Target, the anti-sigma factor NepR domain-containing protein from Hyphomicrobium: MSEQMGGSDIAELVQQMEQSEDDPRHCYALVKQRISEYRQMGQDIPDDLARMERSLMVECLQQSQGR

Starting antibody Fv: VH: QLQLQESGPGLVKPSETLTLTCTVSGGSVRSSRYRLVWIRQPPGKGLEWIGHIFLGGITSYNPSLKSRVTVSVDTSKNQFSLKLNSVAATDTALYYCARGVNFKGSGIFDIWGQGTLVTVSS VL: QSALTQPASVSGSPGQSITISCTGTSSDVRNLDDVSWYQQHPGKAPELMIYKVSNRPSGVSDRFSGSKSGNTASLTISGLQAEDEADYYCSSRLSTLQFVFGGGTKLTVL

The predicted pose of the binder on its target:
Amino acid sequence: MSEQMGGSDIAELVQQMEQSEDDPRHCYALVKQRISEYRQMGQDIPDDLARMERSLMVECLQQSQGR
Amino acid sequence: QLQLQESGPGLVKPSETLTLTCTVSGGSVRSSRYRLVWIRQPPGKGLEWIGHIFLGGITSYNPSLKSRVTVSVDTSKNQFSLKLNSVAATDTALYYCARGVNFKGSGIFDIWGQGTLVTVSS
Amino acid sequence: QSALTQPASVSGSPGQSITISCTGTSSDVRNLDDVSWYQQHPGKAPELMIYKVSNRPSGVSDRFSGSKSGNTASLTISGLQAEDEADYYCSSRLSTLQFVFGGGTKLTVL
Repeated sequence: MSEQMGGSDIAELVQQMEQSEDDPRHCYALVKQRISEYRQMGQDIPDDLARMERSLMVECLQQSQGR
Repeated sequence: QLQLQESGPGLVKPSETLTLTCTVSGGSVRSSRYRLVWIRQPPGKGLEWIGHIFLGGITSYNPSLKSRVTVSVDTSKNQFSLKLNSVAATDTALYYCARGVNFKGSGIFDIWGQGTLVTVSS
Repeated sequence: QSALTQPASVSGSPGQSITISCTGTSSDVRNLDDVSWYQQHPGKAPELMIYKVSNRPSGVSDRFSGSKSGNTASLTISGLQAEDEADYYCSSRLSTLQFVFGGGTKLTVL
């Protein structure tokens, strides 16, 4: 059974992030909202989406510490 | 000032696996602001986009190579790598790593390594 | 076969203007609003010259300009100089996650 997020979901999310103002916190919020939608539908979180969320969380922490 | 440097073998035998590494300095392999890209150029021929990785492991590959290619990241070493399985003479090329940025809806490759020549020969 | 078609070669004399075309040959190539251009001298890595059709990065001479009409993008080099002799590549997206280069154009300065 494939755990991979559908290509259109990833492409849509990347497109939304490309419209951001170079702020990883905005990108992080987009990914968290998409995860929330999976949870509301009772679906497992795709591995790709979970990795994106963790990577963005680390990036946001590093940005705030570099102030 | 972000800089990229390719490393790996110059010679690989047919049917074996090519592994190349790109060392990133002056920036992080973990960034939502850019993609980590592999591009190649066979001798005397044009540029071919191989694929990229970003955002903690999201990958995309040239369909003609997708069955044989893997791009991965090592955050502890600040490196990313290309693995190309089952190589043939047609995989002989100059291999570049590059930074792909998304600037206002435009995907561009604005920083390139110097390139490393890989020859596939018996 | 690339989804972006370029002429194999173009030539011009010093001081003239020349134009290199890049034409989308597939419905998968967007309307070229995202096209970028790269210059490559022999033995060197490619260098970004133009992005998003007509924008120049800092440090690129204003002799280089870009435009598009329909599904054809163009790179124009005015005041041609010997140092402009190089290979030129256009690039565009096939999708949000996939990219393509044109076949390349060799510019010769006579």

The site combined a hydrophobic patch on the target's helices, formed by Ile10, Val14, Met17, Met52 and Leu56, with the acidic residues Glu18, Asp22 and Glu59. The antibody's CDR-H2 loop covered the patch, while CDR-H1, CDR-H3 and CDR-L3 met the acidic groups. Antibody residues are marked heavy or light, and numbering is sequential along each chain. All structures and outcomes were computed, and none was confirmed by experiment.

## Candidate 1: heavy position 56

Heavy Gly56→Asn ranked worse than the starting design, which remained the current lead. The CDR-H2 glycine had only grazed target Arg51 and Ser55. The asparagine variant could not be placed reliably on the target, so its contacts offered no explanation.

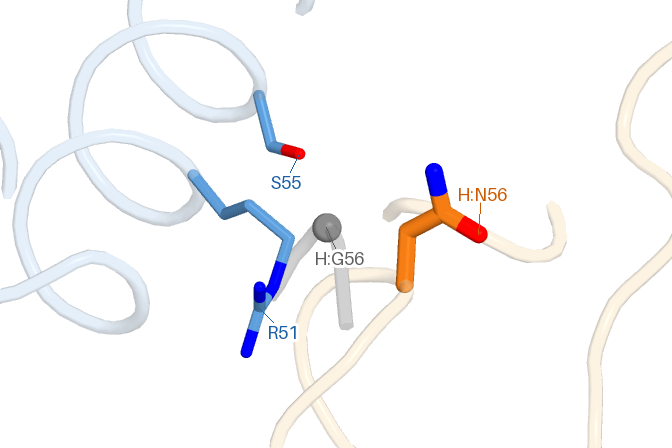
Heavy Gly56→Asn with target Arg51 and Ser55, showing the old residue in gray, the new one in orange and the target's residues in blue. Dashes in these pictures mark polar contacts in a single prediction; the text counts only contacts that most of the models share.

## Candidate 2: light position 96

Light Thr96→Pro was predicted to be tolerated, but was not adopted. In CDR-L3, threonine had rested against target Ala11 and Val14, whereas proline kept only Ala11. This position's contact with Val14 therefore appeared dispensable.

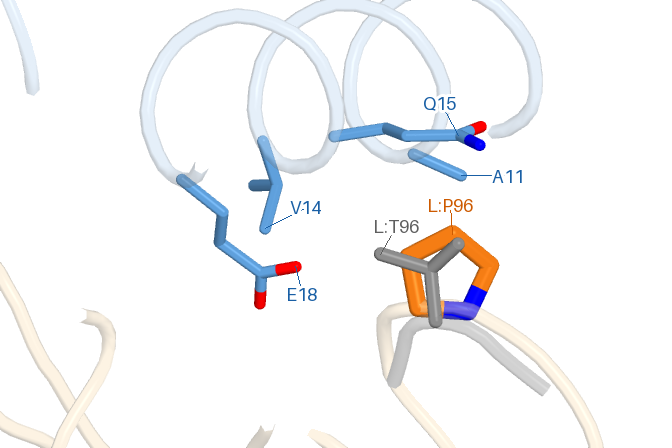
Light Thr96→Pro with target Ala11, Val14, Gln15 and Glu18.

## Candidate 3: heavy position 35

Heavy Arg35→Gly was predicted to be severely damaging and was discarded. The CDR-H1 arginine had formed a salt bridge with target Glu18, and without it the modelled binding arrangement became uncertain. The charge pair probably anchored the complex, although glycine may also have loosened the antibody's local structure.

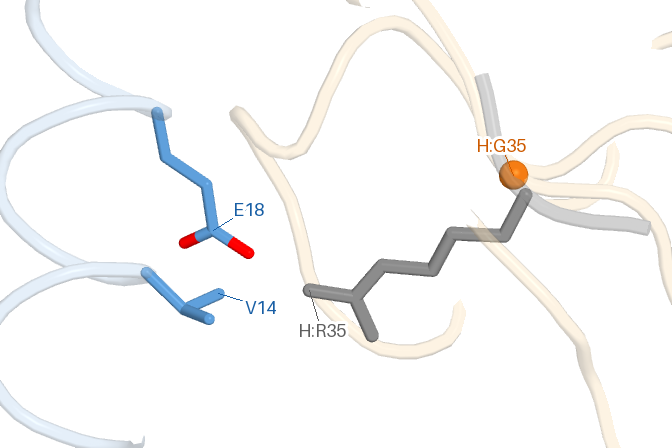
Heavy Arg35→Gly with target Val14 and Glu18.

## Candidate 4: heavy position 57

Heavy Gly57→Val improved predicted binding and became the current lead. Where glycine had merely brushed target Arg51, valine lay against Asp48, Arg51 and Met52. Its compact side chain plausibly extended the nonpolar face of CDR-H2 over the methionine and the carbon portions of the charged residues. Other contacts shifted too: heavy Ser31 gained a hydrogen bond to target Glu59, while heavy Ile58 left target Asp48.

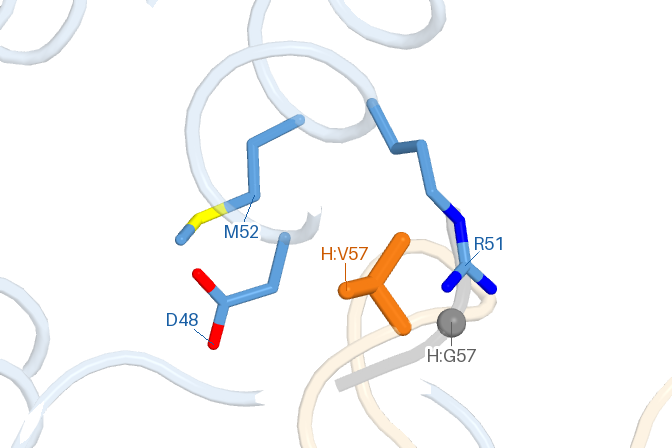
Heavy Gly57→Val with target Asp48, Arg51 and Met52.

## Candidate 5: heavy position 57

Heavy Val57→Leu gave a poorer predicted binder, so valine stayed. Leucine preserved the contacts with target Arg51 and Met52 but lost Asp48, and heavy Arg30 no longer packed against target Ser55. With valine ahead of both glycine and leucine, the position seemed to suit a short, branched side chain.

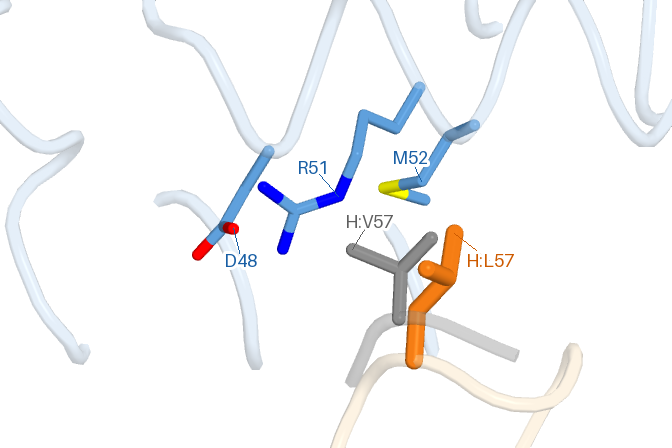
Heavy Val57→Leu with target Asp48, Arg51 and Met52.

## Candidate 6: heavy position 31

Heavy Ser31→Arg was expected to reduce affinity and was set aside. The CDR-H1 serine had donated a hydrogen bond to target Glu59. Arginine lay against that glutamate without forming a salt bridge, suggesting that an opposite charge was a poor substitute for a well-placed hydroxyl.

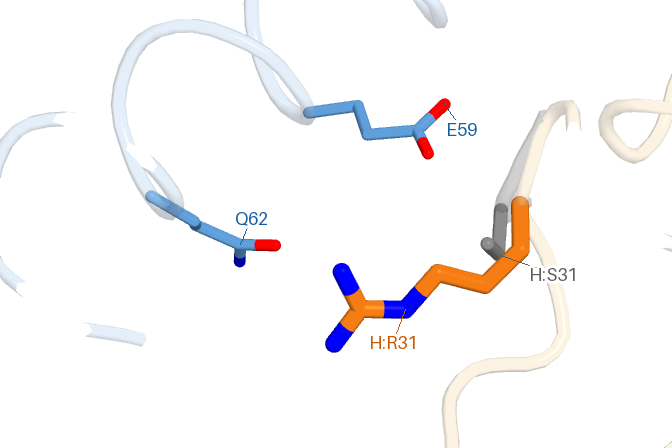
Heavy Ser31→Arg with target Glu59 and Gln62.

## Candidate 7: heavy position 56

Heavy Gly56→Leu ranked better and joined heavy Val57 in the current lead. Glycine had made only glancing contact with target Arg51, whereas leucine settled against Ser55. CDR-H1 also gained packing with target Asp22, Cys27 and Val58, although heavy Ser31 lost its hydrogen bond. Given the result with asparagine, the benefit probably depended on the added side chain being nonpolar.

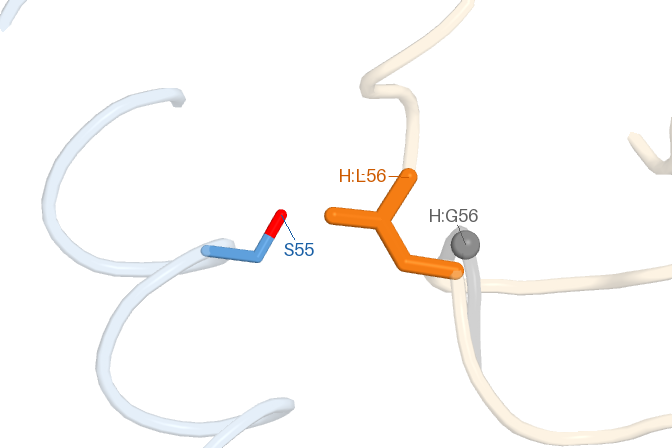
Heavy Gly56→Leu with target Ser55.

## Candidate 8: light position 93

Predicted binding was essentially unchanged by light Arg93→Lys, and arginine was retained. Both residues formed a salt bridge with target Glu18, which heavy Ser106 also contacted in the lysine variant. Positive charge may have mattered more here than the shape of the group carrying it.

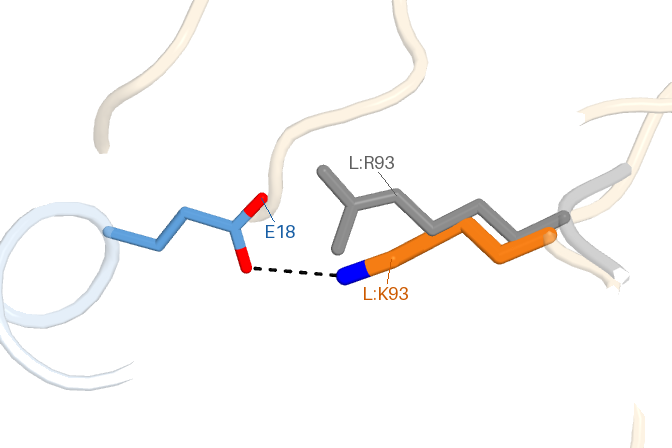
Light Arg93→Lys with target Glu18.

## Candidate 9: light position 96

Light Thr96→Tyr ranked worse than the current lead and was dropped. Tyrosine kept threonine's contact with target Val14 and added Gln15, so the contacts did not explain the decline. Since proline had been tolerated earlier, the bulk of the aromatic ring was a possible cause.

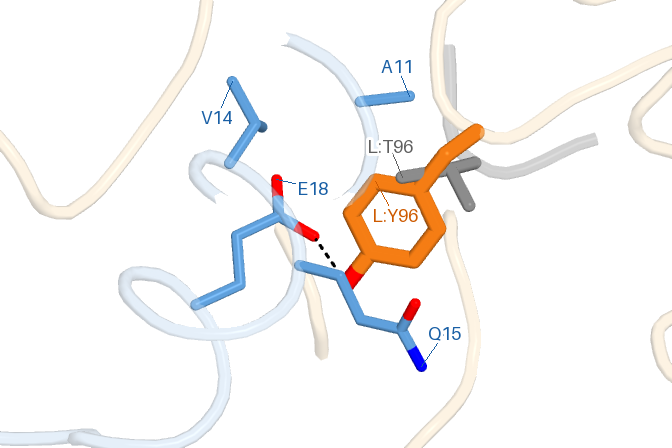
Light Thr96→Tyr with target Ala11, Val14, Gln15 and Glu18.

## Candidate 10: heavy position 58

Heavy Ile58→Trp greatly reduced predicted binding, and isoleucine stayed. The CDR-H2 isoleucine had fitted against target Ile10, Val14 and Met52. Tryptophan exchanged Ile10 for Ala11, while light Thr96 and light Leu97 both lost contact with target Val14. The large indole probably crowded a surface shared by the heavy and light chains.

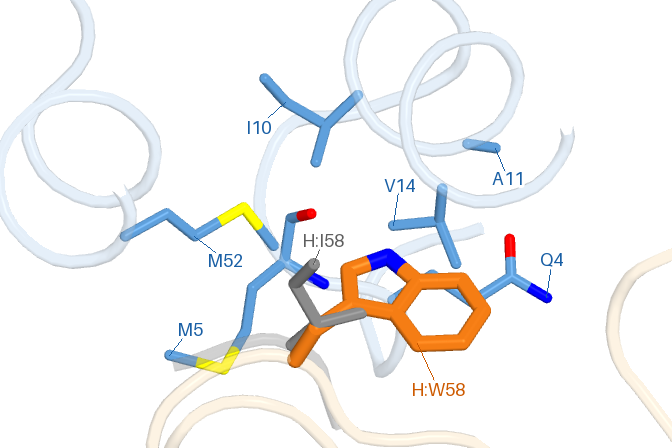
Heavy Ile58→Trp with target residues including Ile10, Ala11, Val14 and Met52.

## Candidate 11: heavy position 107

Heavy Gly107→Ile was predicted to be advantageous and was carried into the current lead. The CDR-H3 glycine had made no consistent contact, but isoleucine packed against target Glu18, a role that heavy Asn102 gave up.

CDR-H1 meanwhile traded some packing for polar interactions. Heavy Ser32 and heavy Arg33 formed hydrogen bonds to the target backbone at Asp22 and Glu21, respectively, and the arginine gained a salt bridge with target Asp23. The benefit could have come from the new packing, this engagement of the target's loop, or both.

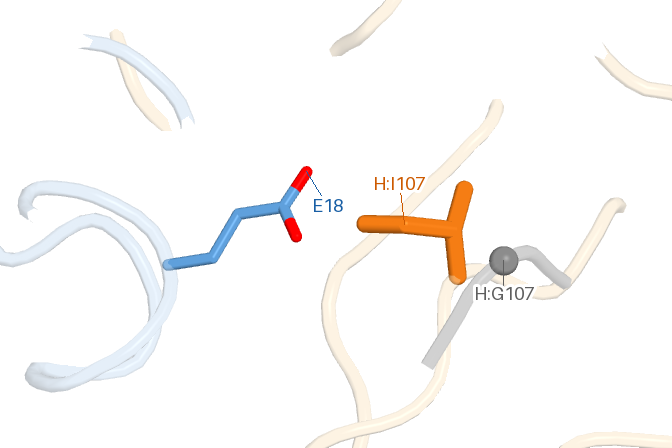
Heavy Gly107→Ile with target Glu18.

## Candidate 12: heavy position 102

Heavy Asn102→Arg produced a poorer predicted binder and was not kept. The CDR-H3 asparagine had hydrogen-bonded to the backbone of target Glu18 and rested against Glu21. Arginine bonded to the target backbone at Met17, Glu18, Ser20 and Glu21 and formed a salt bridge with Asp22. However, heavy Ser32 and heavy Arg33 lost their polar links to the target's loop, a cost that apparently outweighed the local gains.

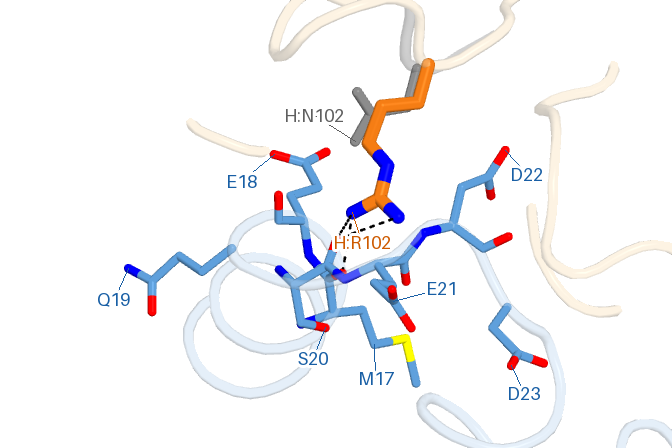
Heavy Asn102→Arg with the target segment from Met17 to Asp23.

## Candidate 13: heavy position 102

With heavy Asn102→Tyr, predicted binding was reduced, and the current lead stood. Tyrosine lay against target Glu18 but lacked asparagine's backbone hydrogen bond and its contact with Glu21. The same polar links between CDR-H1 and the target's loop disappeared, suggesting that a larger residue here disturbed its neighbours.

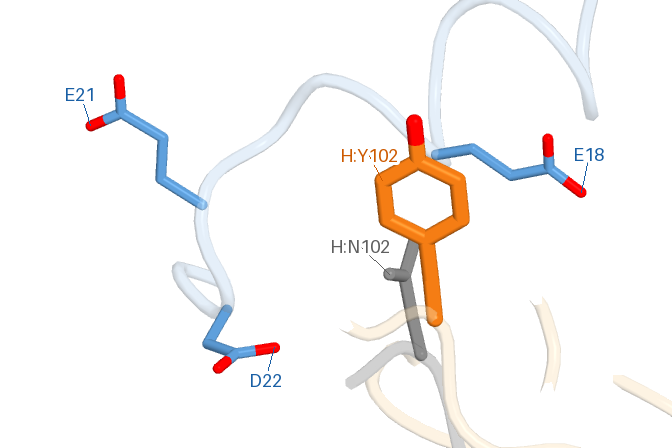
Heavy Asn102→Tyr with target Glu18, Glu21 and Asp22.

## Candidate 14: heavy position 32

Heavy Ser32→Leu was predicted to be damaging and was rejected. Serine had hydrogen-bonded to target Glu59 through both side chain and backbone, and also to the backbone of target Asp22. Leucine replaced these bonds with packing against target Ser55, Leu56 and Glu59. Nonpolar contact seemed insufficient to compensate for the lost bridge between the target's loop and helix.

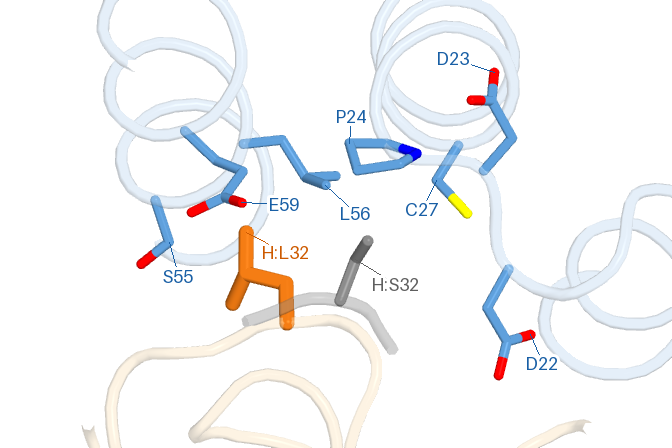
Heavy Ser32→Leu with target residues including Asp22, Ser55, Leu56 and Glu59.

## Candidate 15: heavy position 102

Heavy Asn102→Gln ranked worse, leaving asparagine in place. Glutamine preserved the hydrogen bond to the backbone of target Glu18 and added one at Ser20, but no longer rested against Glu21. As with arginine and tyrosine, CDR-H1 lost its polar links to the loop. Even one extra methylene appeared to upset that arrangement.

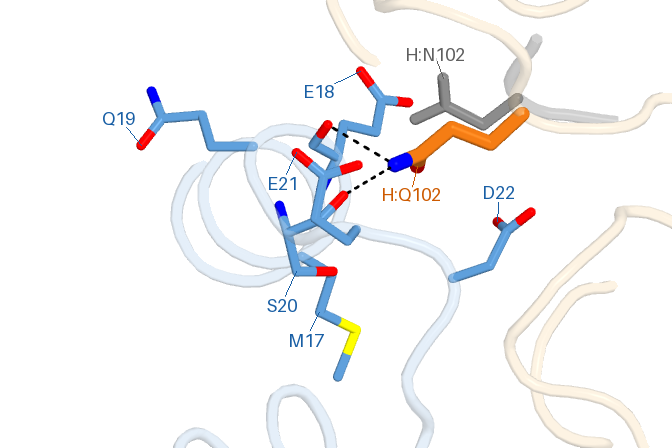
Heavy Asn102→Gln with the target segment from Met17 to Asp22.

## Candidate 16: heavy position 33

Heavy Arg33→Lys ranked about level with the current lead and did not replace it. Lysine maintained the hydrogen bond to the backbone of target Glu21, and exchanged the Asp23 salt bridge for packing against Asp22. That salt bridge therefore seemed replaceable, at least while the backbone bond survived.

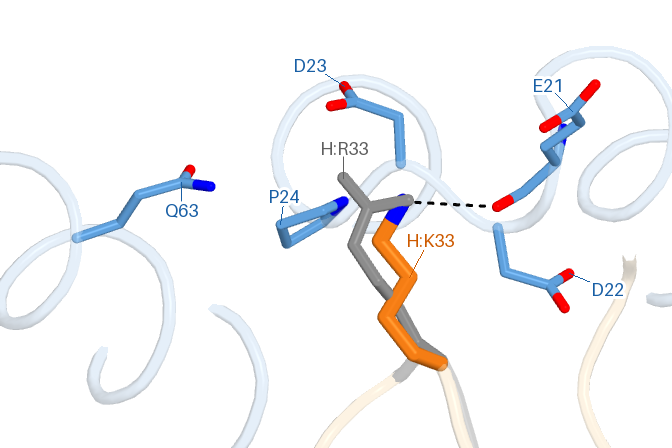
Heavy Arg33→Lys with target Glu21, Asp22, Asp23, Pro24 and Gln63.

## Candidate 17: heavy position 105

Heavy Gly105→Asp was expected to reduce affinity and was not adopted. The CDR-H3 glycine had skimmed target Glu21, and aspartate made similarly faint contact with Glu18 and Gln19. Heavy Arg33 lost its links to target Glu21 and Asp23, while heavy Asn102 shifted its packing from target Glu21 to Glu18. Repulsion between the new carboxylate and this acidic surface was a plausible cause.

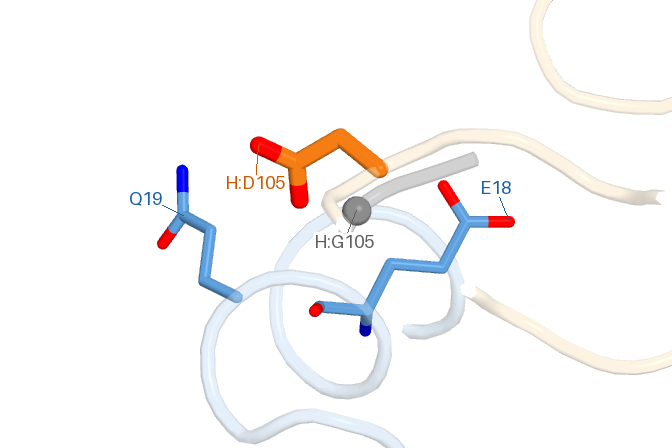
Heavy Gly105→Asp with target Glu18 and Gln19.

## The final design and its interface

The best design overall was candidate 11, which carried heavy Gly56→Leu, heavy Gly57→Val and heavy Gly107→Ile. It ranked far better than the start, and its interface was predicted with confidence.

Final antibody Fv: VH: QLQLQESGPGLVKPSETLTLTCTVSGGSVRSSRYRLVWIRQPPGKGLEWIGHIFLLVITSYNPSLKSRVTVSVDTSKNQFSLKLNSVAATDTALYYCARGVNFKGSIIFDIWGQGTLVTVSS VL: QSALTQPASVSGSPGQSITISCTGTSSDVRNLDDVSWYQQHPGKAPELMIYKVSNRPSGVSDRFSGSKSGNTASLTISGLQAEDEADYYCSSRLSTLQFVFGGGTKLTVL

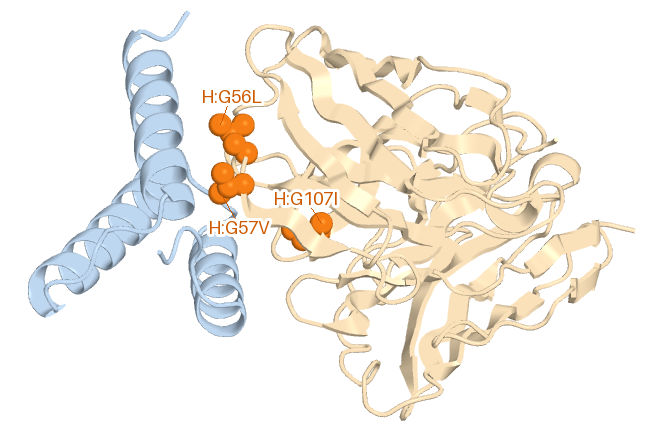
The whole final complex, with the target in pale blue, the antibody in pale orange and the side chains that differ from the start as orange spheres.

Against the target's helices, the predictions favored a continuous nonpolar face on CDR-H2. Heavy Phe54, Leu55 and Ile58 covered the hydrophobic patch, and heavy Leu56 and Val57 extended that face toward target Asp48, Arg51 and Ser55. Fit mattered within this face, arguing against asparagine at heavy position 56, leucine at 57 and especially tryptophan at 58. Tyrosine at light position 96 was also disfavored.

Around target Glu18, the predictions favored heavy Arg35 and the aliphatic packing of heavy Ile107, with either arginine or lysine at light position 93. Near target Glu59 and the acidic loop, they favored small hydrogen-bonding residues, namely heavy Ser31, Ser32 and Asn102, beside arginine or lysine at heavy position 33. They weighed against a negative charge at heavy position 105, and against enlarging those small polar residues, even when the larger side chain made more contacts of its own.